# Side-chain replacements in a nanobody against a Ktedonobacterales GST C-terminal domain-containing protein

The starting design was a nanobody (VHH) modelled against a mostly helical surface of a GST C-terminal domain-containing protein from Ktedonobacterales. All structures and binding effects described here were computed, and none were measured.

Target sequence, possibly one domain of the protein: MDFEQGYRLTRQAWIDGVKAFHPTPKEAYILPWEKMSSWEQEAVKALYQHVRNIILPGLKEDIRISPEHGGYLVCSIWNVLMFQLLRDPKPSYVKHFNELDEWQQKTDIKMFEAIEATVLQEISLQR

Starting nanobody: QVQLQESGGGLVQPGGSLRLSCAASGTLSSISALGWYRQAPGKERELVASIITEELPKYAESVEGRFTISRDNVKNTLYLQMNSLKPEDTAMYYCRDMYYKSWGQGTQVTVSS

Folding the sequences together gives this model.
Amino acid sequence: MDFEQGYRLTRQAWIDGVKAFHPTPKEAYILPWEKMSSWEQEAVKALYQHVRNIILPGLKEDIRISPEHGGYLVCSIWNVLMFQLLRDPKPSYVKHFNELDEWQQKTDIKMFEAIEATVLQEISLQR
Amino acid sequence: QVQLQESGGGLVQPGGSLRLSCAASGTLSSISALGWYRQAPGKERELVASIITEELPKYAESVEGRFTISRDNVKNTLYLQMNSLKPEDTAMYYCRDMYYKSWGQGTQVTVSS
Repeated sequence: MDFEQGYRLTRQAWIDGVKAFHPTPKEAYILPWEKMSSWEQEAVKALYQHVRNIILPGLKEDIRISPEHGGYLVCSIWNVLMFQLLRDPKPSYVKHFNELDEWQQKTDIKMFEAIEATVLQEISLQR
Repeated sequence: QVQLQESGGGLVQPGGSLRLSCAASGTLSSISALGWYRQAPGKERELVASIITEELPKYAESVEGRFTISRDNVKNTLYLQMNSLKPEDTAMYYCRDMYYKSWGQGTQVTVSS
């Protein structure tokens, strides 16, 4: 299993979501993986690992959560990580999912779907 | 939901090549986990290859180096290029969207002299 590809796919889903849904995206929002700061990379790694660990048991039993609830999960875990990494994060960094702009809700859902795809592929390979 | 239809199977000699196609209808996300499975007589279905993006293909050990999975998101189509075919590759081949878990009718690949 190569978790590095999972981290990169999760970041790419954010980039793709921002490009697709944000009305006026800034280049700073969509930096490629190699240009991200180390704390941002660690946040994405932790996000991937937590979401994967949460959904893996259910997916093995053919139990899936909806994309919308997956967006809630991504947003919730991200908020926890912001408090862990930034100590006193800006209010805009820790908004509840339902308080997010639509572009960000859709982007969080895309990130969930990317993570879920990697877990389904992992399960299907058996080894 | 996604409906999938396989094509491109046939009879081929050992060492030959075939290209399977899987046409999808309905909603197919550009990052869906898609796969090719096969089932030989008397055996269970097994995953042969899977893909999320063109940079993330995965293969069963028995076909690595001989088979290539790819997808065309514009045409909504999944492909399996099969080279250096062996009699052991004889099976019914199915494509699948792993998220929706539905199966098509399959396409038969027969490798024999």

Numbering is sequential along each chain, not by an antibody scheme. The binder's CDR2 gathered around target Q121, with hydrogen bonds from S50 and the L56 backbone and packing from I52 and K58. In CDR1, I31 lay against target E113 and A114, and A33 against target A117. Framework L47 covered target S124 and L125, while CDR3 reached target L120 and S124 and the loop residues D62 and R64.

## 1. K101→H

Binder K101 in CDR3 formed a salt bridge with target D62. Its replacement by histidine was computed to be unfavorable, and the candidate could not be placed reliably. Shorter and mostly neutral, histidine probably made a poorer partner for the acidic loop residue.

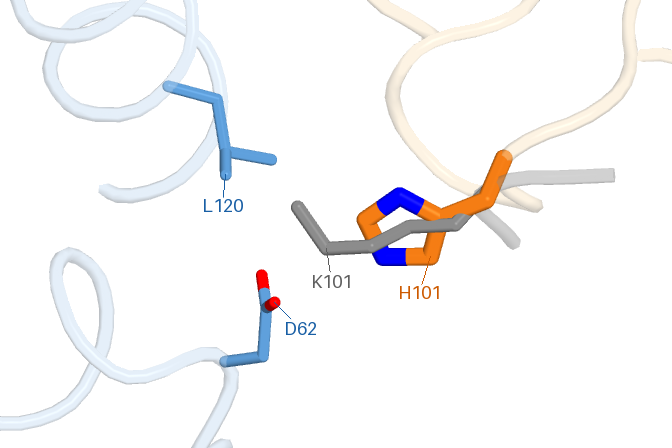
K101→H near target D62 and L120, with the old side chain in gray, the new one in orange and target residues in blue. These views use one predicted model apiece and draw its polar contacts as dashes; the text follows the consensus of the predictions, so the two can differ.

## 2. Y100→F

This replacement removed the hydroxyl from Y100, a CDR3 residue without persistent target contact. It was predicted to destabilize the complex. No dependable binding geometry emerged, and direct contacts did not explain the loss.

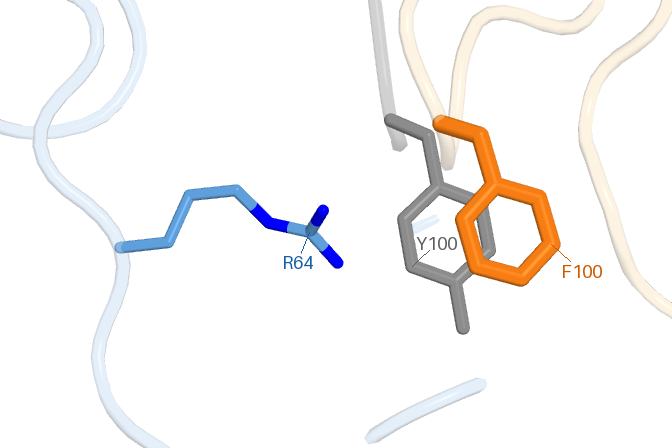
Y100→F, shown with target R64.

## 3. P57→T

Threonine replaced P57 in CDR2, which had no consistent contact with the target. The modelled interface improved, and this candidate became the best design so far. T57 only grazed target Q121, so the benefit may have been indirect: removing proline's backbone restriction could have let binder neighbors L56 and K58 settle more comfortably.

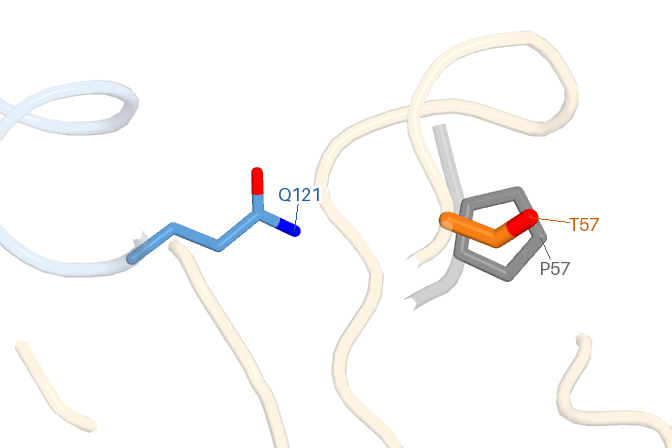
P57→T beside target Q121.

## 4. M98→L

In the design carrying T57, CDR3 residue M98 rested on target S124. Changing it to leucine was predicted to be roughly neutral, and methionine stayed. L98 kept the same packing, suggesting that a similarly sized hydrophobic side chain could serve. Binder Y99 gained contact with target L120 but lost its backbone hydrogen bond to target R64.

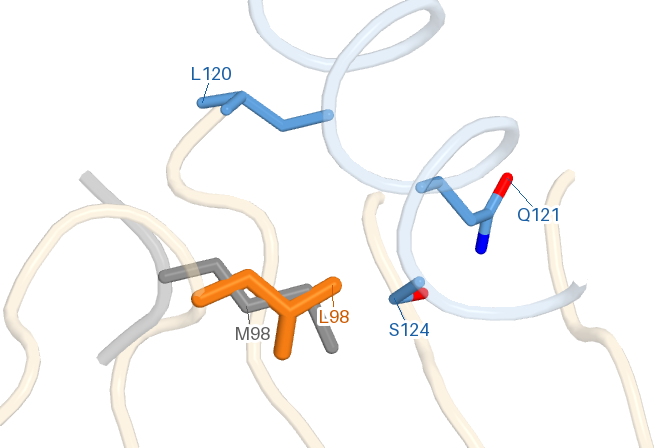
M98→L with target L120, Q121 and S124.

## 5. S50→Y

Binder S50, hydrogen-bonded to target Q121, was exchanged for tyrosine. The replacement was expected to hurt severely, and no trustworthy pose was found. A large ring probably could not fit where serine's small hydroxyl approached the helix.

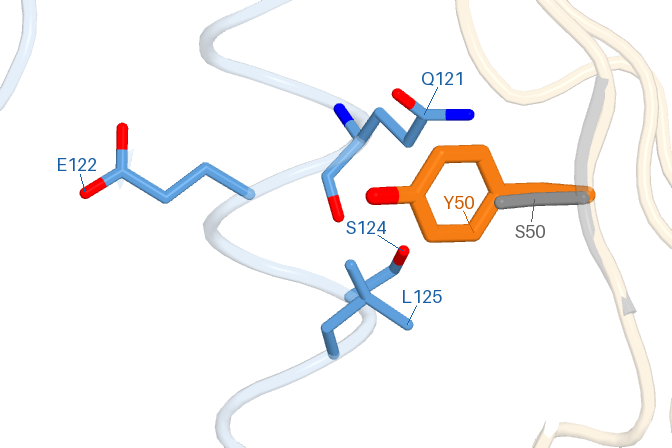
S50→Y laid onto the earlier design's pose, with target Q121, E122, S124 and L125.

## 6. I52→Y

Tyrosine was next placed at I52, which packed against target A117, T118 and Q121. The modelled interface deteriorated sharply, leaving the nanobody's position uncertain. Compact, nonpolar isoleucine appeared to match this stretch of helix, whereas a long aromatic side chain may have forced the surfaces apart.

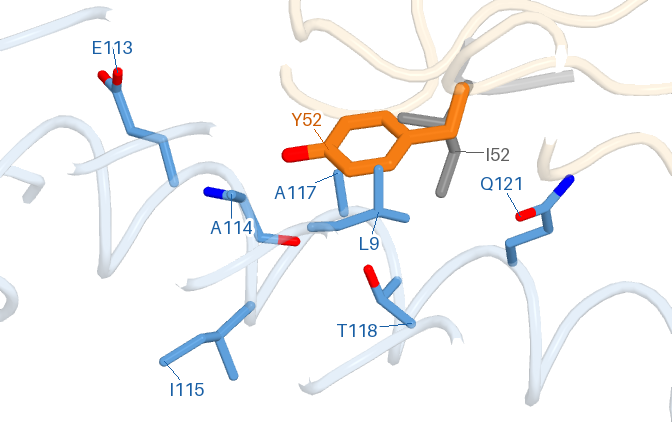
I52→Y among target residues including L9, A117, T118 and Q121.

## 7. L56→F

Binder L56 lay against target Q5 and L9 and made a backbone hydrogen bond to target Q121. Phenylalanine here was computed to be unfavorable. F56 touched target Q5, R8 and L9 but lacked the hydrogen bond. Binder S50 gained packing on target Q121, while binder K101 lost packing on target D62. The ring may have displaced the backbone, at a cost its wider reach did not repay.

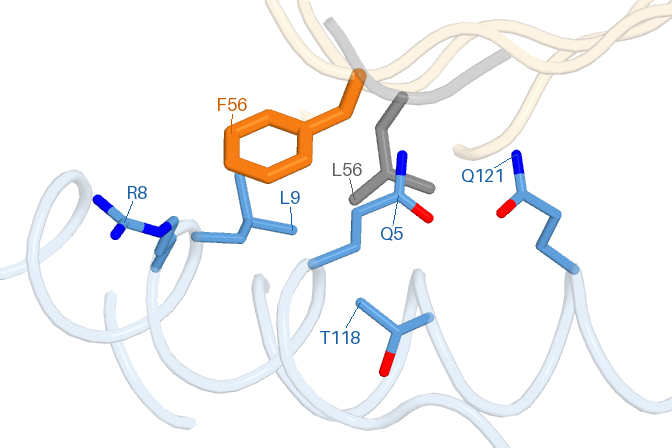
L56→F with target Q5, R8, L9, T118 and Q121.

## 8. I51→T

CDR2 residue I51, in marginal contact with target Q121, was changed to threonine. This was predicted to stabilize the complex, and T51 joined T57 in the best design so far. Its own contact remained marginal, but binder E55 now met target Q5, and binder K58 stopped packing on target Q121. A small adjustment of the loop was a plausible cause of the gain.

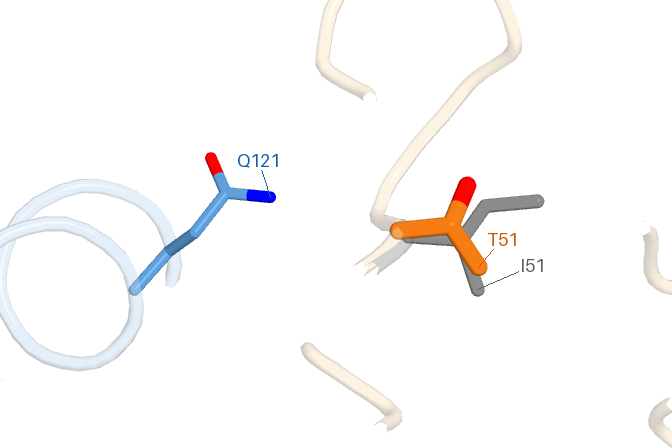
I51→T near target Q121.

## 9. L56→N

With both threonines in place, asparagine replaced L56, which packed on target Q5 and L9 and bonded through its backbone to target Q121. The modelled interface deteriorated. N56 preserved the hydrogen bond but gave up the packing, and binder E55 also left target Q5. New contacts, from binder I52 to target L9 and a hydrogen bond from binder K58 to target Q5, apparently could not make up for leucine's nonpolar surface.

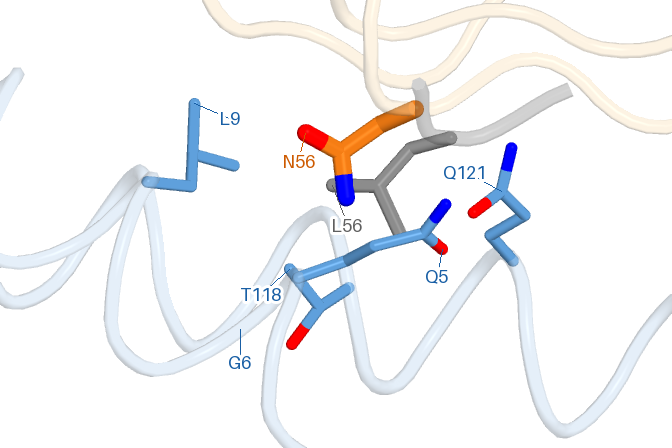
L56→N with target Q5, G6, L9, T118 and Q121.

## 10. I52→Y

Tyrosine was tried again at I52, the binder's contact with target A117, T118 and Q121, now alongside T51. It was computed to be strongly unfavorable and gave no reliable arrangement of the complex. The neighboring threonine had seemingly made no room for a ring.

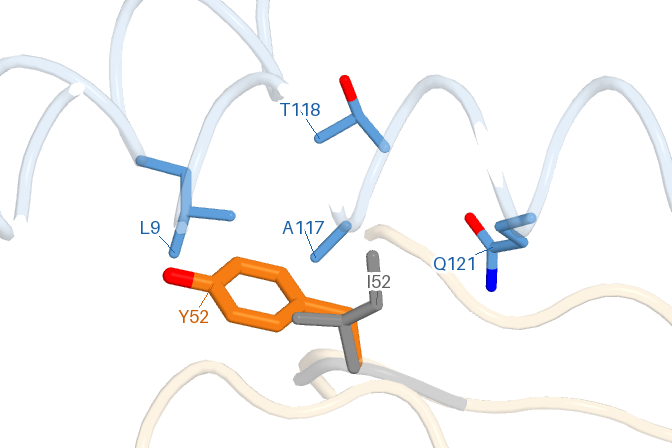
I52→Y superimposed on the earlier design's pose, with target L9, A117, T118 and Q121.

## 11. M98→W

Binder M98, at this stage touching target L120 and S124, was enlarged to tryptophan. The change was expected to hurt. W98 retained both partners and binder K58 regained packing on target Q121, but binder Y99 no longer packed on target R64. Since leucine had been tolerated, the indole's bulk probably disturbed the adjacent part of CDR3.

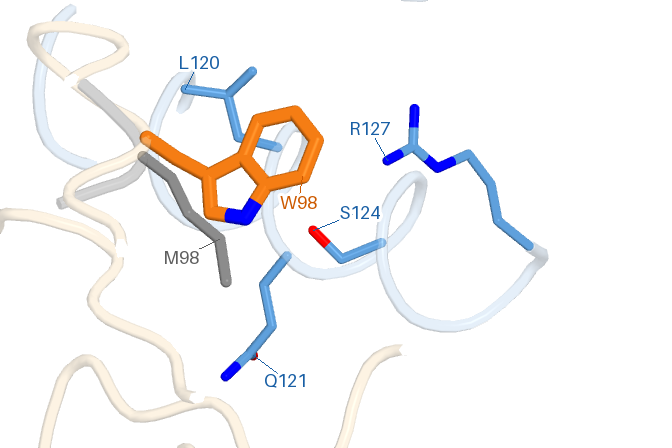
M98→W with target L120, Q121, S124 and R127.

## 12. T51→S

This candidate removed a methyl group from binder T51, which only brushed target Q121. Serine was predicted to destabilize the complex greatly, and the binding mode was unresolved. Target contacts offered little explanation. Isoleucine and threonine both branch at the beta carbon, so that shape may have supported CDR2 from within.

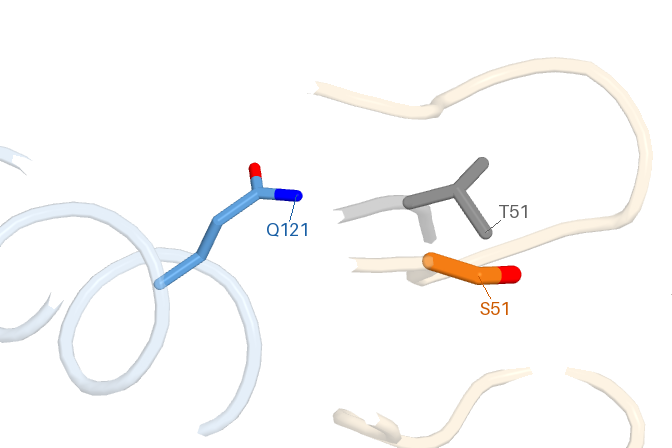
T51→S next to target Q121.

## 13. I52→D

Aspartate introduced a negative charge where binder I52 covered target A117, T118 and Q121. The modelled interface deteriorated severely, with no convincing placement of the nanobody. Burying a carboxylate without a positive partner is costly. Together with the tyrosine results, this suggested that the position needed both moderate size and nonpolar character.

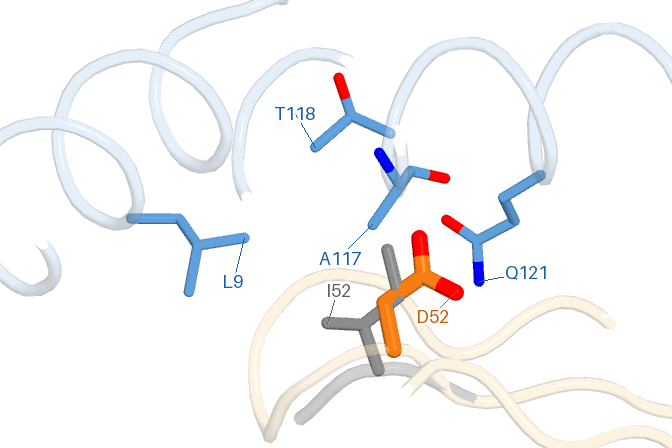
I52→D laid onto the earlier design's pose, with target L9, A117, T118 and Q121.

## 14. A33→H

In CDR1, A33 was lightly touching target A117 and Q121 when histidine replaced it. The result was computed to be highly unfavorable, and no pose could be assigned with confidence. The gap between alanine and the helix was probably too narrow for an imidazole ring.

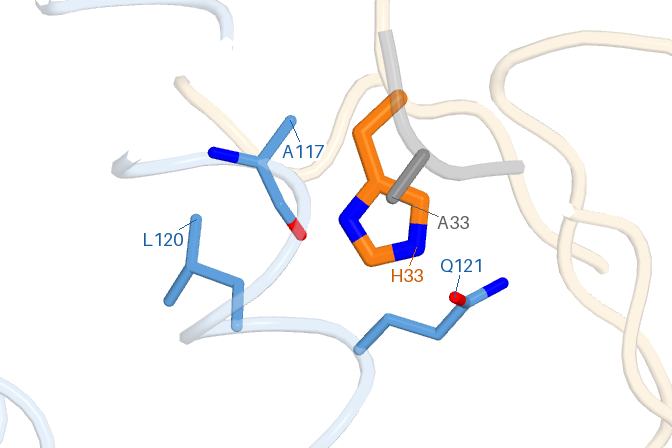
A33→H with target A117, L120 and Q121.

## 15. S50→R

Arginine took the place of binder S50, the hydrogen-bond partner of target Q121. It was expected to hurt badly, and the complex had no well-defined geometry. Although arginine donates hydrogen bonds readily, its length and charge likely suited this close approach poorly.

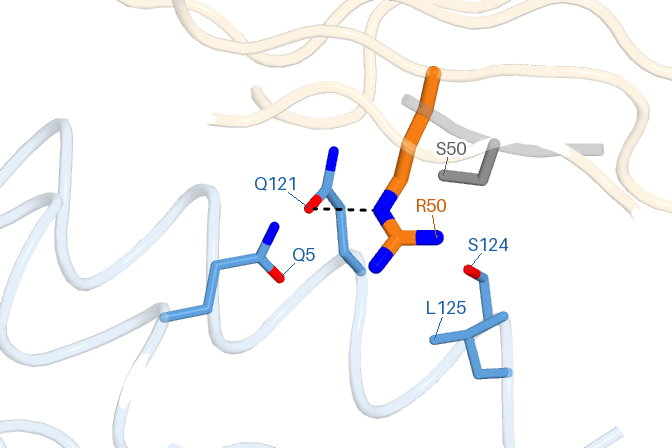
S50→R with target Q5, Q121, S124 and L125.

## 16. S50→Y

The tyrosine replacement at S50 was repeated in the design carrying T51, where serine still bonded to target Q121. Once more it was predicted to destabilize the complex strongly, without a credible pose. The agreement between backgrounds pointed to a local shortage of space.

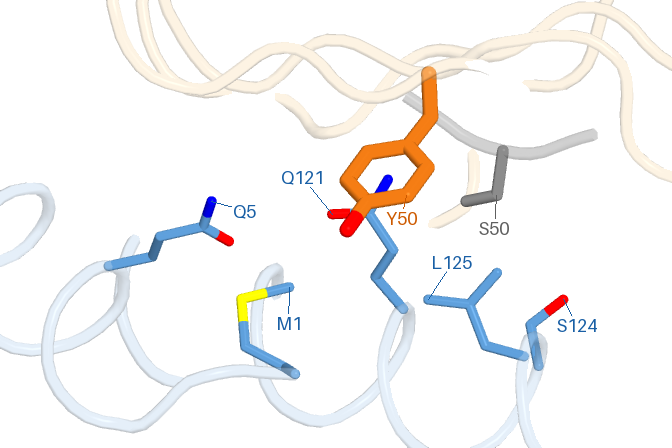
S50→Y with target M1, Q5, Q121, S124 and L125.

## 17. L56→F

Phenylalanine was also revisited at L56, which retained its packing on target Q5 and L9 and its backbone bond to target Q121. This time it was computed to be very unfavorable. Unlike the earlier F56 candidate, this one could not be positioned reliably, perhaps because the loop containing T51 had less freedom to accommodate the ring.

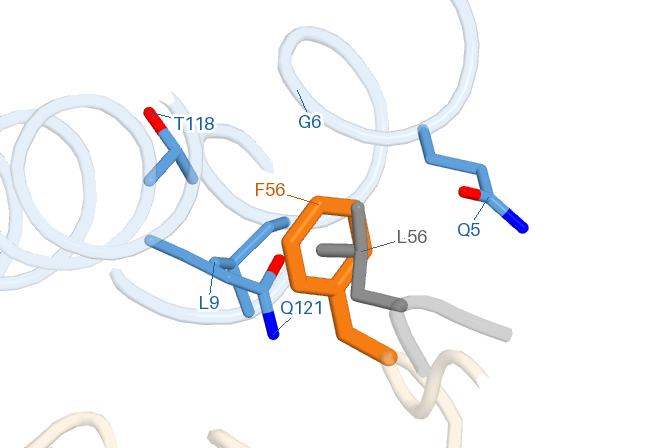
L56→F with target Q5, G6, L9, T118 and Q121.

## 18. Y99→R

Arginine replaced Y99 in CDR3, which packed against target R64 and made a backbone hydrogen bond to it. The modelled interface improved greatly, and R99 was carried into the best design so far.

R99 still packed on target R64, but without the hydrogen bond and with like charges close together. Binder K101 lost its salt bridge to target D62, while binder A33 gained packing on target A117. These contacts did not readily explain so large a gain. Arginine side chains can stack despite their charge, and acidic target residues such as E113 and E116 may have offset the repulsion, although this remained conjecture.

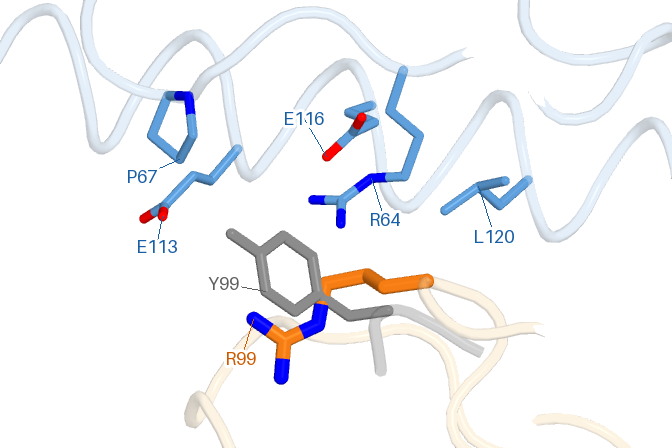
Y99→R with target R64, P67, E113, E116 and L120.

## 19. S50→W

In the design carrying R99, tryptophan replaced S50, which remained hydrogen-bonded to target Q121. The replacement was expected to hurt severely and yielded no dependable pose. As with tyrosine and arginine, crowding and loss of the short hydrogen-bonding side chain were the likely causes.

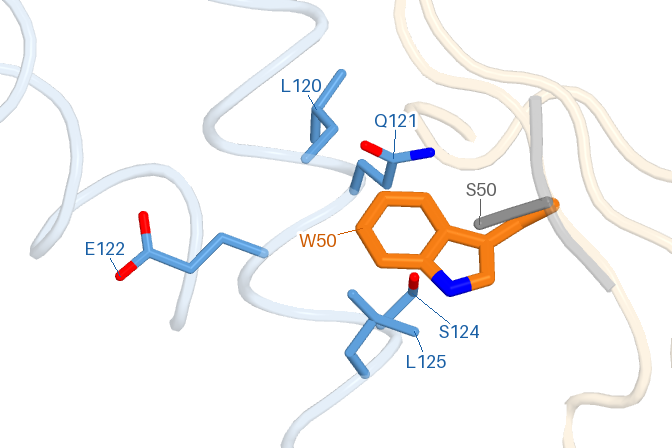
S50→W overlaid on the earlier design's pose, with target L120, Q121, E122, S124 and L125.

## The resulting design and the target's preferences

The best design overall was I51→T/P57→T/Y99→R. Its complex was modelled with confidence and computed to be far more favorable than the starting one.

Final nanobody: QVQLQESGGGLVQPGGSLRLSCAASGTLSSISALGWYRQAPGKERELVASTITEELTKYAESVEGRFTISRDNVKNTLYLQMNSLKPEDTAMYYCRDMRYKSWGQGTQVTVSS

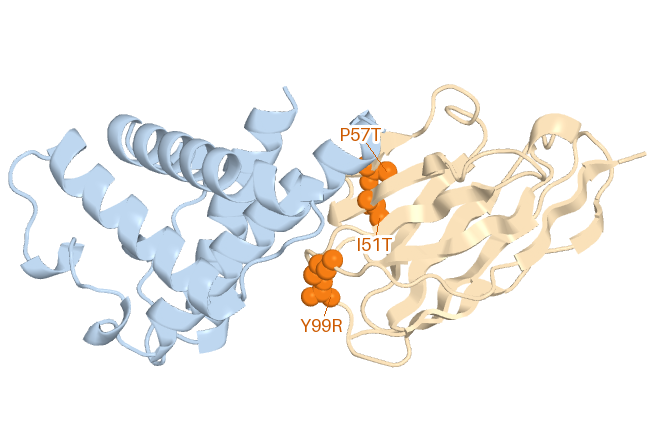
The whole final complex, with the target in pale blue, the binder in pale orange and the side chains of I51→T/P57→T/Y99→R as orange spheres.

The predictions favored a close fit to the target helix around A117, T118 and Q121. On the binder, this meant a small hydrogen-bonding serine at 50, a compact hydrophobic isoleucine at 52 and a small alanine at 33. Leucine at 56 combined packing on target Q5 and L9 with a backbone bond to target Q121, and either methionine or leucine suited 98. Binder I31, L47, E55 and K58 added packing but were never varied.

The predicted gains came from around this core: threonine at binder positions 51 and 57, which scarcely met the target, and above all arginine at 99 beside target R64. The predictions argued against bulky side chains at 33 and 50, aromatic rings at 52, 56 and 98, aspartate at 52, asparagine at 56 and serine at 51. They also favored keeping tyrosine over phenylalanine at 100 and lysine over histidine at 101.